Interviewer: What chemical problem does this site pose?

Designer: It mixes hydrophobic side chains, charged ones and exposed backbone across helices, strands and loops, so a binder has to bury the greasy parts without stranding polar groups. The target is an alphaproteobacterial transcriptional regulator with an AbiEi antitoxin domain, from a type IV toxin-antitoxin system. Every structure and binding outcome here is a prediction from a modeled interface, not a measurement.

Interviewer: The target sequence is: MFTDPKLGVIEGKNSGLPWDWGLTMSTPERAILEAMDELPHHESFHTLDMVFESLTTLRPRLISDLLQACQKIKVKRLFFVFADRHDHPWRKRIDPQAFNLGSGDRALIQGGKIHPRYRIMVPEEFVKPEAEHGA

The starting binder, a nanobody numbered sequentially along its chain, is: QVQLVESGGGLVQAGGSLRLSCAASGSFLFLYNTGWYRQAPGKQRELVAAIFGVGRIKYADSVKGRFTLSRDNAKNTVYLQMNSLKPEDTAVYYCNVEAPRDYWGQGTQVTVSS

Modelled complex:
């Protein structure tokens, strides 16, 4: 998925075994992009919506580096669908136009709506902003 | 704060099966490394199986082919299906989440009789 397989990966804690199991851990920035690849078949939009709501402190430089290294157009488009929907402060520091988001429409699911900006089929509620009354 | 509640331990005859569950609250398991450790009396705690992020799974050599680790993200729960149990599998089994500090359950006893 990423051109740099170590980007956003840190050493996990070893269990104290005689040899290193090679356990690694994805940072939240990498983990959420990996999760976008699991949609729609191996993960639900609802579950990821709840997780994305909690991601209030993601690092914009690391996200941007991961997006540049990301080879999957679906993943990048979905990331921005969720990022625009939740509109966390870090989102303002990331320009979708700086990344290759491909062209044309993507039919990811049946029975959804095409997102007007990112042109990927998503559930209807992801096209309408969560804060419908403004503020 | 991550809270972990384990269940599913017990007494079983050799060759039998048990399924351990670990339900988490306070954070989402898929963001972190989650796994099962075990500790037999007088032994060091050892890693049994771990799942990384979206589903990369690693097993200790002693349990490969007999144990299956899985995760249900909607229920925020990780499972360890233990088949073909042997007396040497007898231990207290602990659920662990590295997020990035370690969080541990209280443990569940698994006893495999001859």

Each design is compared with the best so far, the parent sequence. Imagine the starting binder with F30R in CDR1 and P100K in CDR3. How does its affinity compare?

Designer: Predicted affinity is lower, so the parent stays. The mutations put positive charges in place of an aromatic ring and a rigid proline. Neither sequence docks convincingly, so contacts cannot explain the drop.

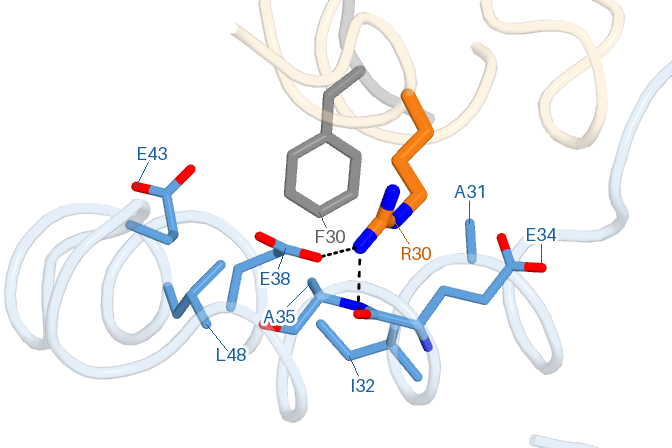
F30R near target I32, E34, A35 and L48, with the old side chain gray, the new one orange and target residues blue. Dashes in these pictures mark polar contacts in a single prediction; only those that persist from model to model count as bonds in the text.

Interviewer: Is L31A/K58N affinity-enhancing, affinity-reducing or neutral?

Designer: Affinity-reducing in the prediction, and it is dropped. It trims a hydrophobic side chain in CDR1 and removes a charge in CDR2. Again there is no reliable pose from which to read a cause.

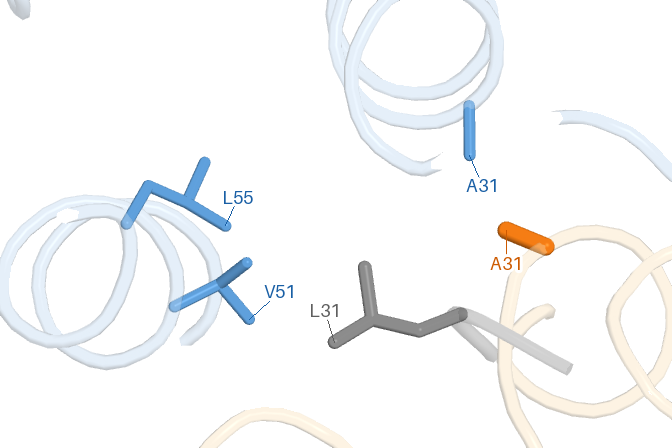
L31A with target A31, V51 and L55.

Interviewer: How does F28W, in CDR1, compare with the parent?

Designer: It is predicted to outperform it and becomes the new parent. A credible pose emerges, with binder W28 resting against target M50 and V51. The broader indole ring probably covers this hydrophobic helix surface better than a phenyl ring can.

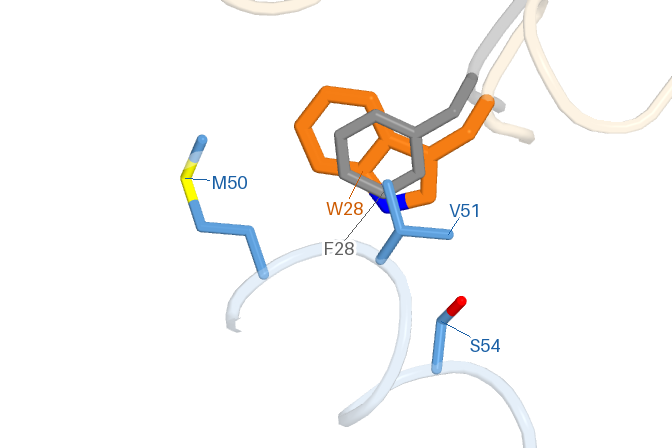
F28W with target M50, V51 and S54.

Interviewer: Suppose we add N33D in CDR1 and G53S in CDR2. What happens to affinity?

Designer: It is predicted to be far lower, and the parent stays. Binder N33 hydrogen-bonds to the backbone of target T24 and lies against M25, while binder G53 grazes target E34. The variant has no dependable pose. Burying a charge at 33 could be costly, as could crowding at 53, but this pair cannot separate them.

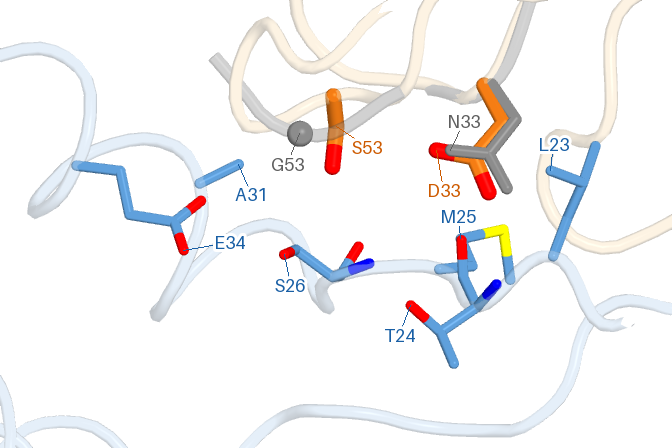
N33D/G53S laid onto the earlier design's pose, near target T24, M25 and E34.

Interviewer: How would you classify F30L/E98D?

Designer: Strongly affinity-enhancing, as modeled, and both mutations carry forward. Binder F30 touches target A35, L48 and V51; leucine keeps A35 and V51. In CDR3, E98 lies against target G12 and K13 and hydrogen-bonds to the K13 backbone, whereas the shorter D98 meets target M25. Binder K58 also loses target L23, and binder D102 loses target K13. Shorter side chains may let the loops settle more comfortably, but neither mutation can take the credit alone.

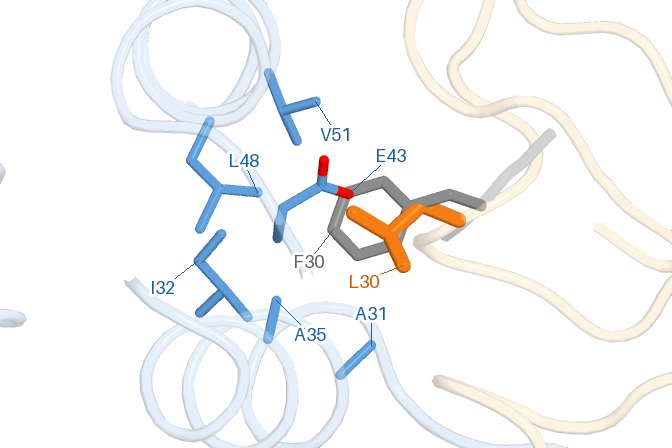
F30L with target A35, L48 and V51.

Interviewer: How does W28V/L30Y measure up against this parent?

Designer: It falls far short in the prediction and is discarded. In the parent, W28 covers target M50 and V51, and L30 meets A35 and V51; the variant cannot be placed reliably. Valine offers much less surface, and tyrosine brings bulk and a hydroxyl to a greasy patch. Either might be responsible.

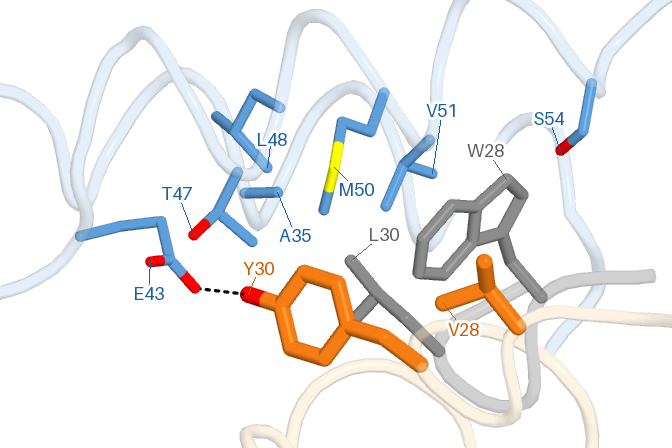
W28V/L30Y with target A35, L48, M50 and V51.

Interviewer: Imagine W28F/L30F instead. Where does affinity go?

Designer: Far lower, by prediction, so the parent stays. The same helix contacts are at stake, and the pose again becomes uncertain. This design is the starting sequence plus E98D, so that mutation appears insufficient without the CDR1 changes.

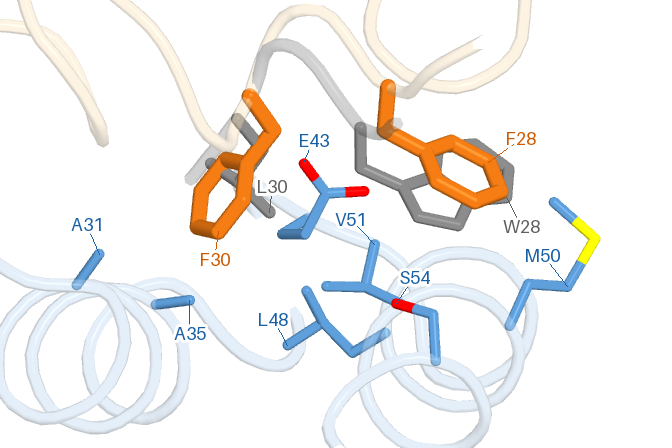
W28F/L30F with target A35, L48, M50 and V51.

Interviewer: Which class does N33Y/K58I fall into?

Designer: It is predicted to be sharply affinity-reducing and is not kept. It replaces binder N33, which bonds to the target T24 backbone, and binder K58, which lies against target W21. No trustworthy pose remains. Tyrosine may be too large beside the target strand, or branched isoleucine may be a poor substitute for lysine's flexible chain.

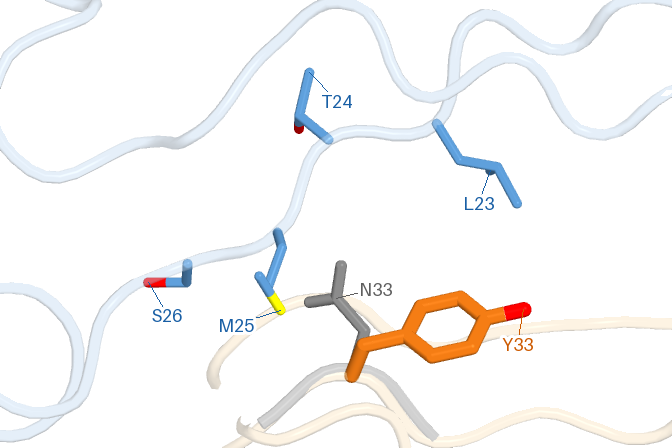
N33Y laid onto the earlier design's pose, with target L23, T24, M25 and S26.

Interviewer: How does R101E, in CDR3, compare?

Designer: Its predicted affinity closely matches the parent's, and the parent stays. Neither arginine nor glutamate makes lasting contact with the target, which probably explains why reversing the charge matters so little.

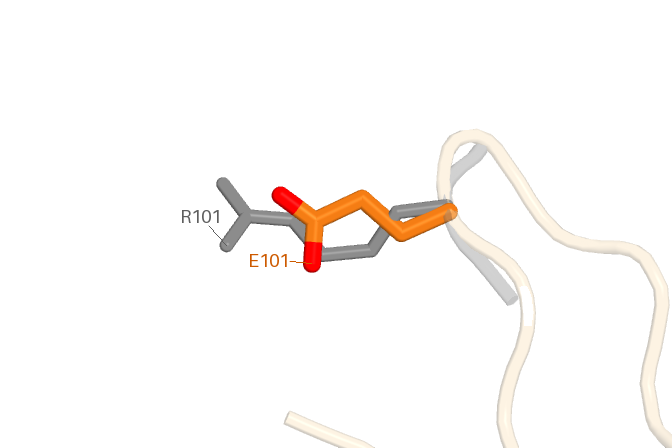
R101E, with no target residue close enough to be drawn.

Interviewer: Picture a binder that differs only by N33L. What is its affinity like?

Designer: Roughly unchanged in the prediction, so N33 remains. Leucine gives up the hydrogen bond to the target T24 backbone and nestles against target L23 and M25. Hydrophobic contact seems to compensate. The bond is therefore unlikely to be essential, and its loss alone is a poor explanation for the designs containing N33D or N33Y.

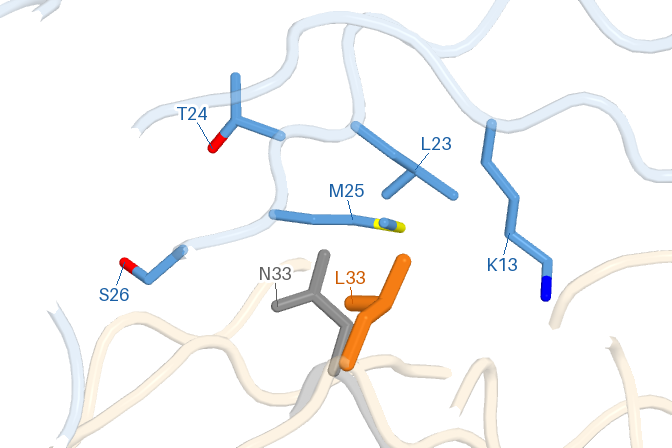
N33L with target L23, T24 and M25.

Interviewer: Is G53A enhancing, reducing or neutral?

Designer: Severely affinity-reducing, as computed, so glycine stays. Binder G53 has no persistent target contact in the parent, yet adding a methyl group leaves no convincing pose. The contacts do not explain this. CDR2 may need a backbone conformation that favors glycine, or there may be no room for a side chain. Either would also fit the result with G53S.

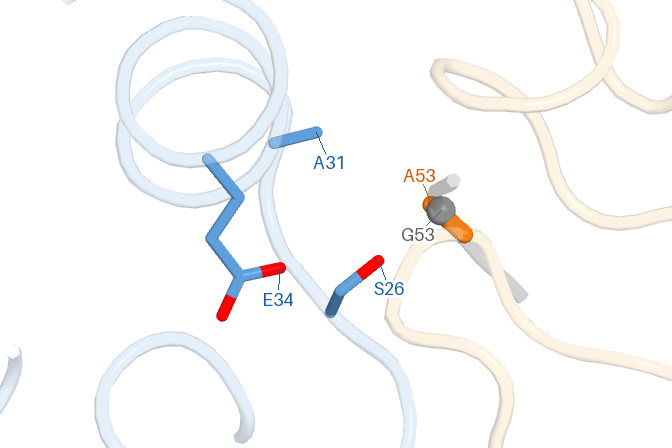
G53A with target S26, A31 and E34.

Interviewer: Where does Y59I, in CDR2, stand against the parent?

Designer: They are predicted to be about level, and the parent stays. Tyrosine and isoleucine both only brush target W21, so the ring seems to contribute little. Binder L47, in the framework, picks up target L17 without evident benefit.

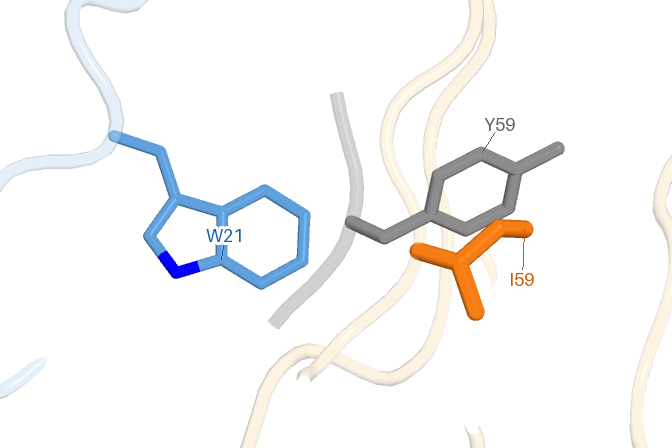
Y59I with target W21.

Interviewer: Imagine F52W/Y59V, both in CDR2. How does affinity compare?

Designer: Predicted affinity is comparable, and neither mutation is kept. Tryptophan at 52 leans on target L23 just as phenylalanine does, while valine at 59 loses the faint contact with target W21. The larger ring finds no new partner, which may be why the pair gains nothing.

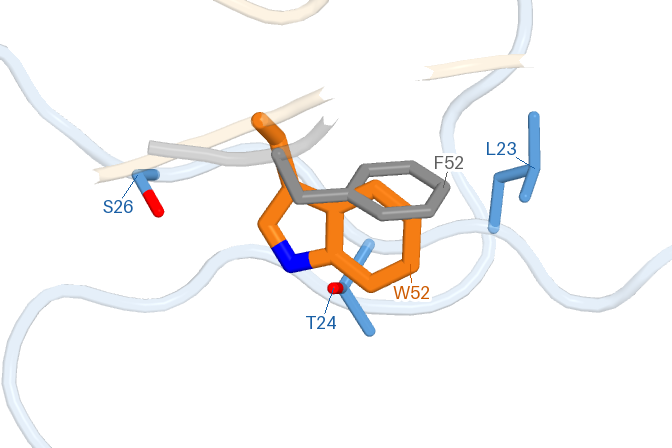
F52W with target L23, T24 and S26.

Interviewer: How do you classify L31F?

Designer: As strongly affinity-reducing in the model, so leucine stays. Binder L31 sits against target V51 and L55, and phenylalanine leaves the docking unresolved. Both are hydrophobic, so shape is the likely issue: a rigid ring may not fit where leucine does. The earlier loss with L31A/K58N hints that smaller is no better, though that design changes another position too.

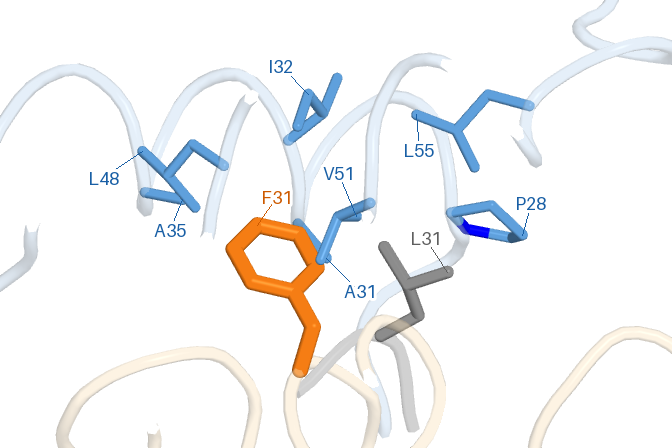
L31F with target A31, V51 and L55.

Interviewer: How does A50V/G53T, in CDR2, fare against the parent?

Designer: It is predicted to fall well short and is dropped. Binder A50 only skims target W21, and G53 has no regular partner, yet the variant has no reliable pose. Threonine plausibly meets the same obstacle as alanine at 53, so this says little about valine at 50.

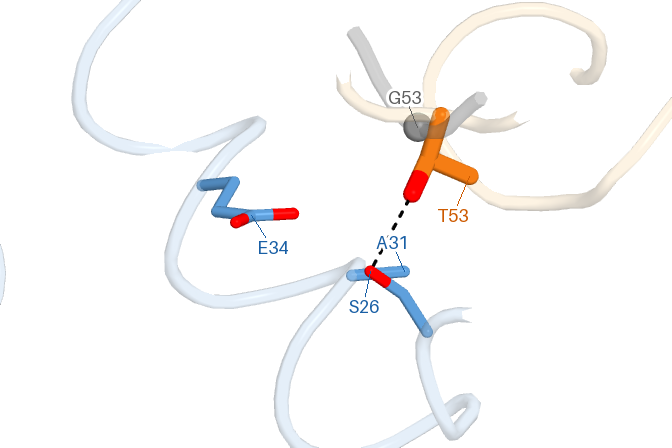
G53T with target S26, A31 and E34.

Interviewer: Suppose the parent gains L30I/F52L. How does affinity compare?

Designer: Predicted affinity is higher, and both mutations carry forward. Isoleucine at 30 keeps target V51 but lets go of A35, and leucine at 52 keeps target L23. Binder L31 gains contact with target A31. The pair may let the loops sit more snugly, though their separate contributions are unknown.

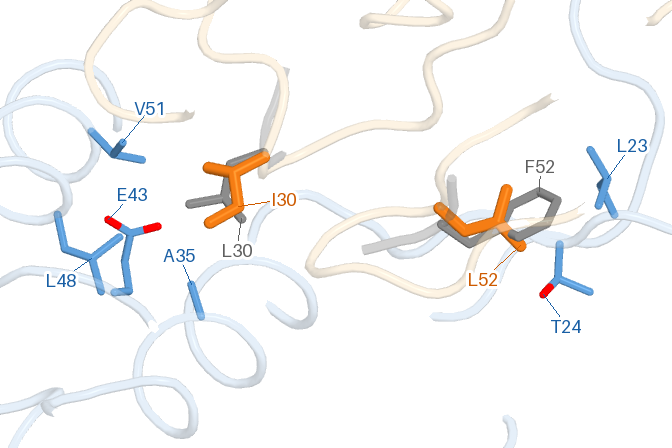
L30I/F52L with target L23, A35, L48 and V51.

Interviewer: Which design is best overall?

Designer: That one, carrying F28W/F30I/F52L/E98D relative to the start. It has a confidently modeled interface and far better predicted binding than the starting nanobody.

Its sequence is: QVQLVESGGGLVQAGGSLRLSCAASGSWLILYNTGWYRQAPGKQRELVAAILGVGRIKYADSVKGRFTLSRDNAKNTVYLQMNSLKPEDTAVYYCNVDAPRDYWGQGTQVTVSS

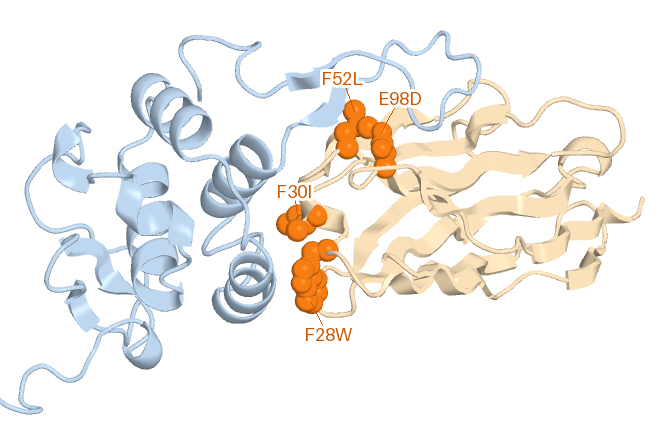
The whole final complex, with the target pale blue, the binder pale orange and side chains that differ from the start as orange spheres.

Interviewer: What does this target want from a binder?

Designer: The predictions favor a closely fitted hydrophobic CDR1 against the target helices: tryptophan at 28 over target M50 and V51, an aliphatic residue such as isoleucine at 30 against V51, and leucine at 31 against A31 and V51. Along the target strand, binder position 33 accepts asparagine for a backbone hydrogen bond or leucine for packing, and binder D98 meets target M25. Position 52 suits a hydrophobic side chain against target L23, with leucine in the best design.

Other modeled contacts complete the interface, though none is tested by a single mutation. Binder Y32 meets target P28, and binder V54 meets target E34, A35 and E38. Binder L47, K58 and A60 gather around target W21, with K58 bonding to its backbone. Hydrogen bonds also join binder Y37 and N96 to target N14, binder N73 to target E43, and binder D102 to the target S15 backbone.

Binder positions 59 and 101 look tolerant. The predictions argue most clearly against replacing G53 or putting phenylalanine at 31 and, less directly, against shrinking W28 or placing aspartate or tyrosine at 33.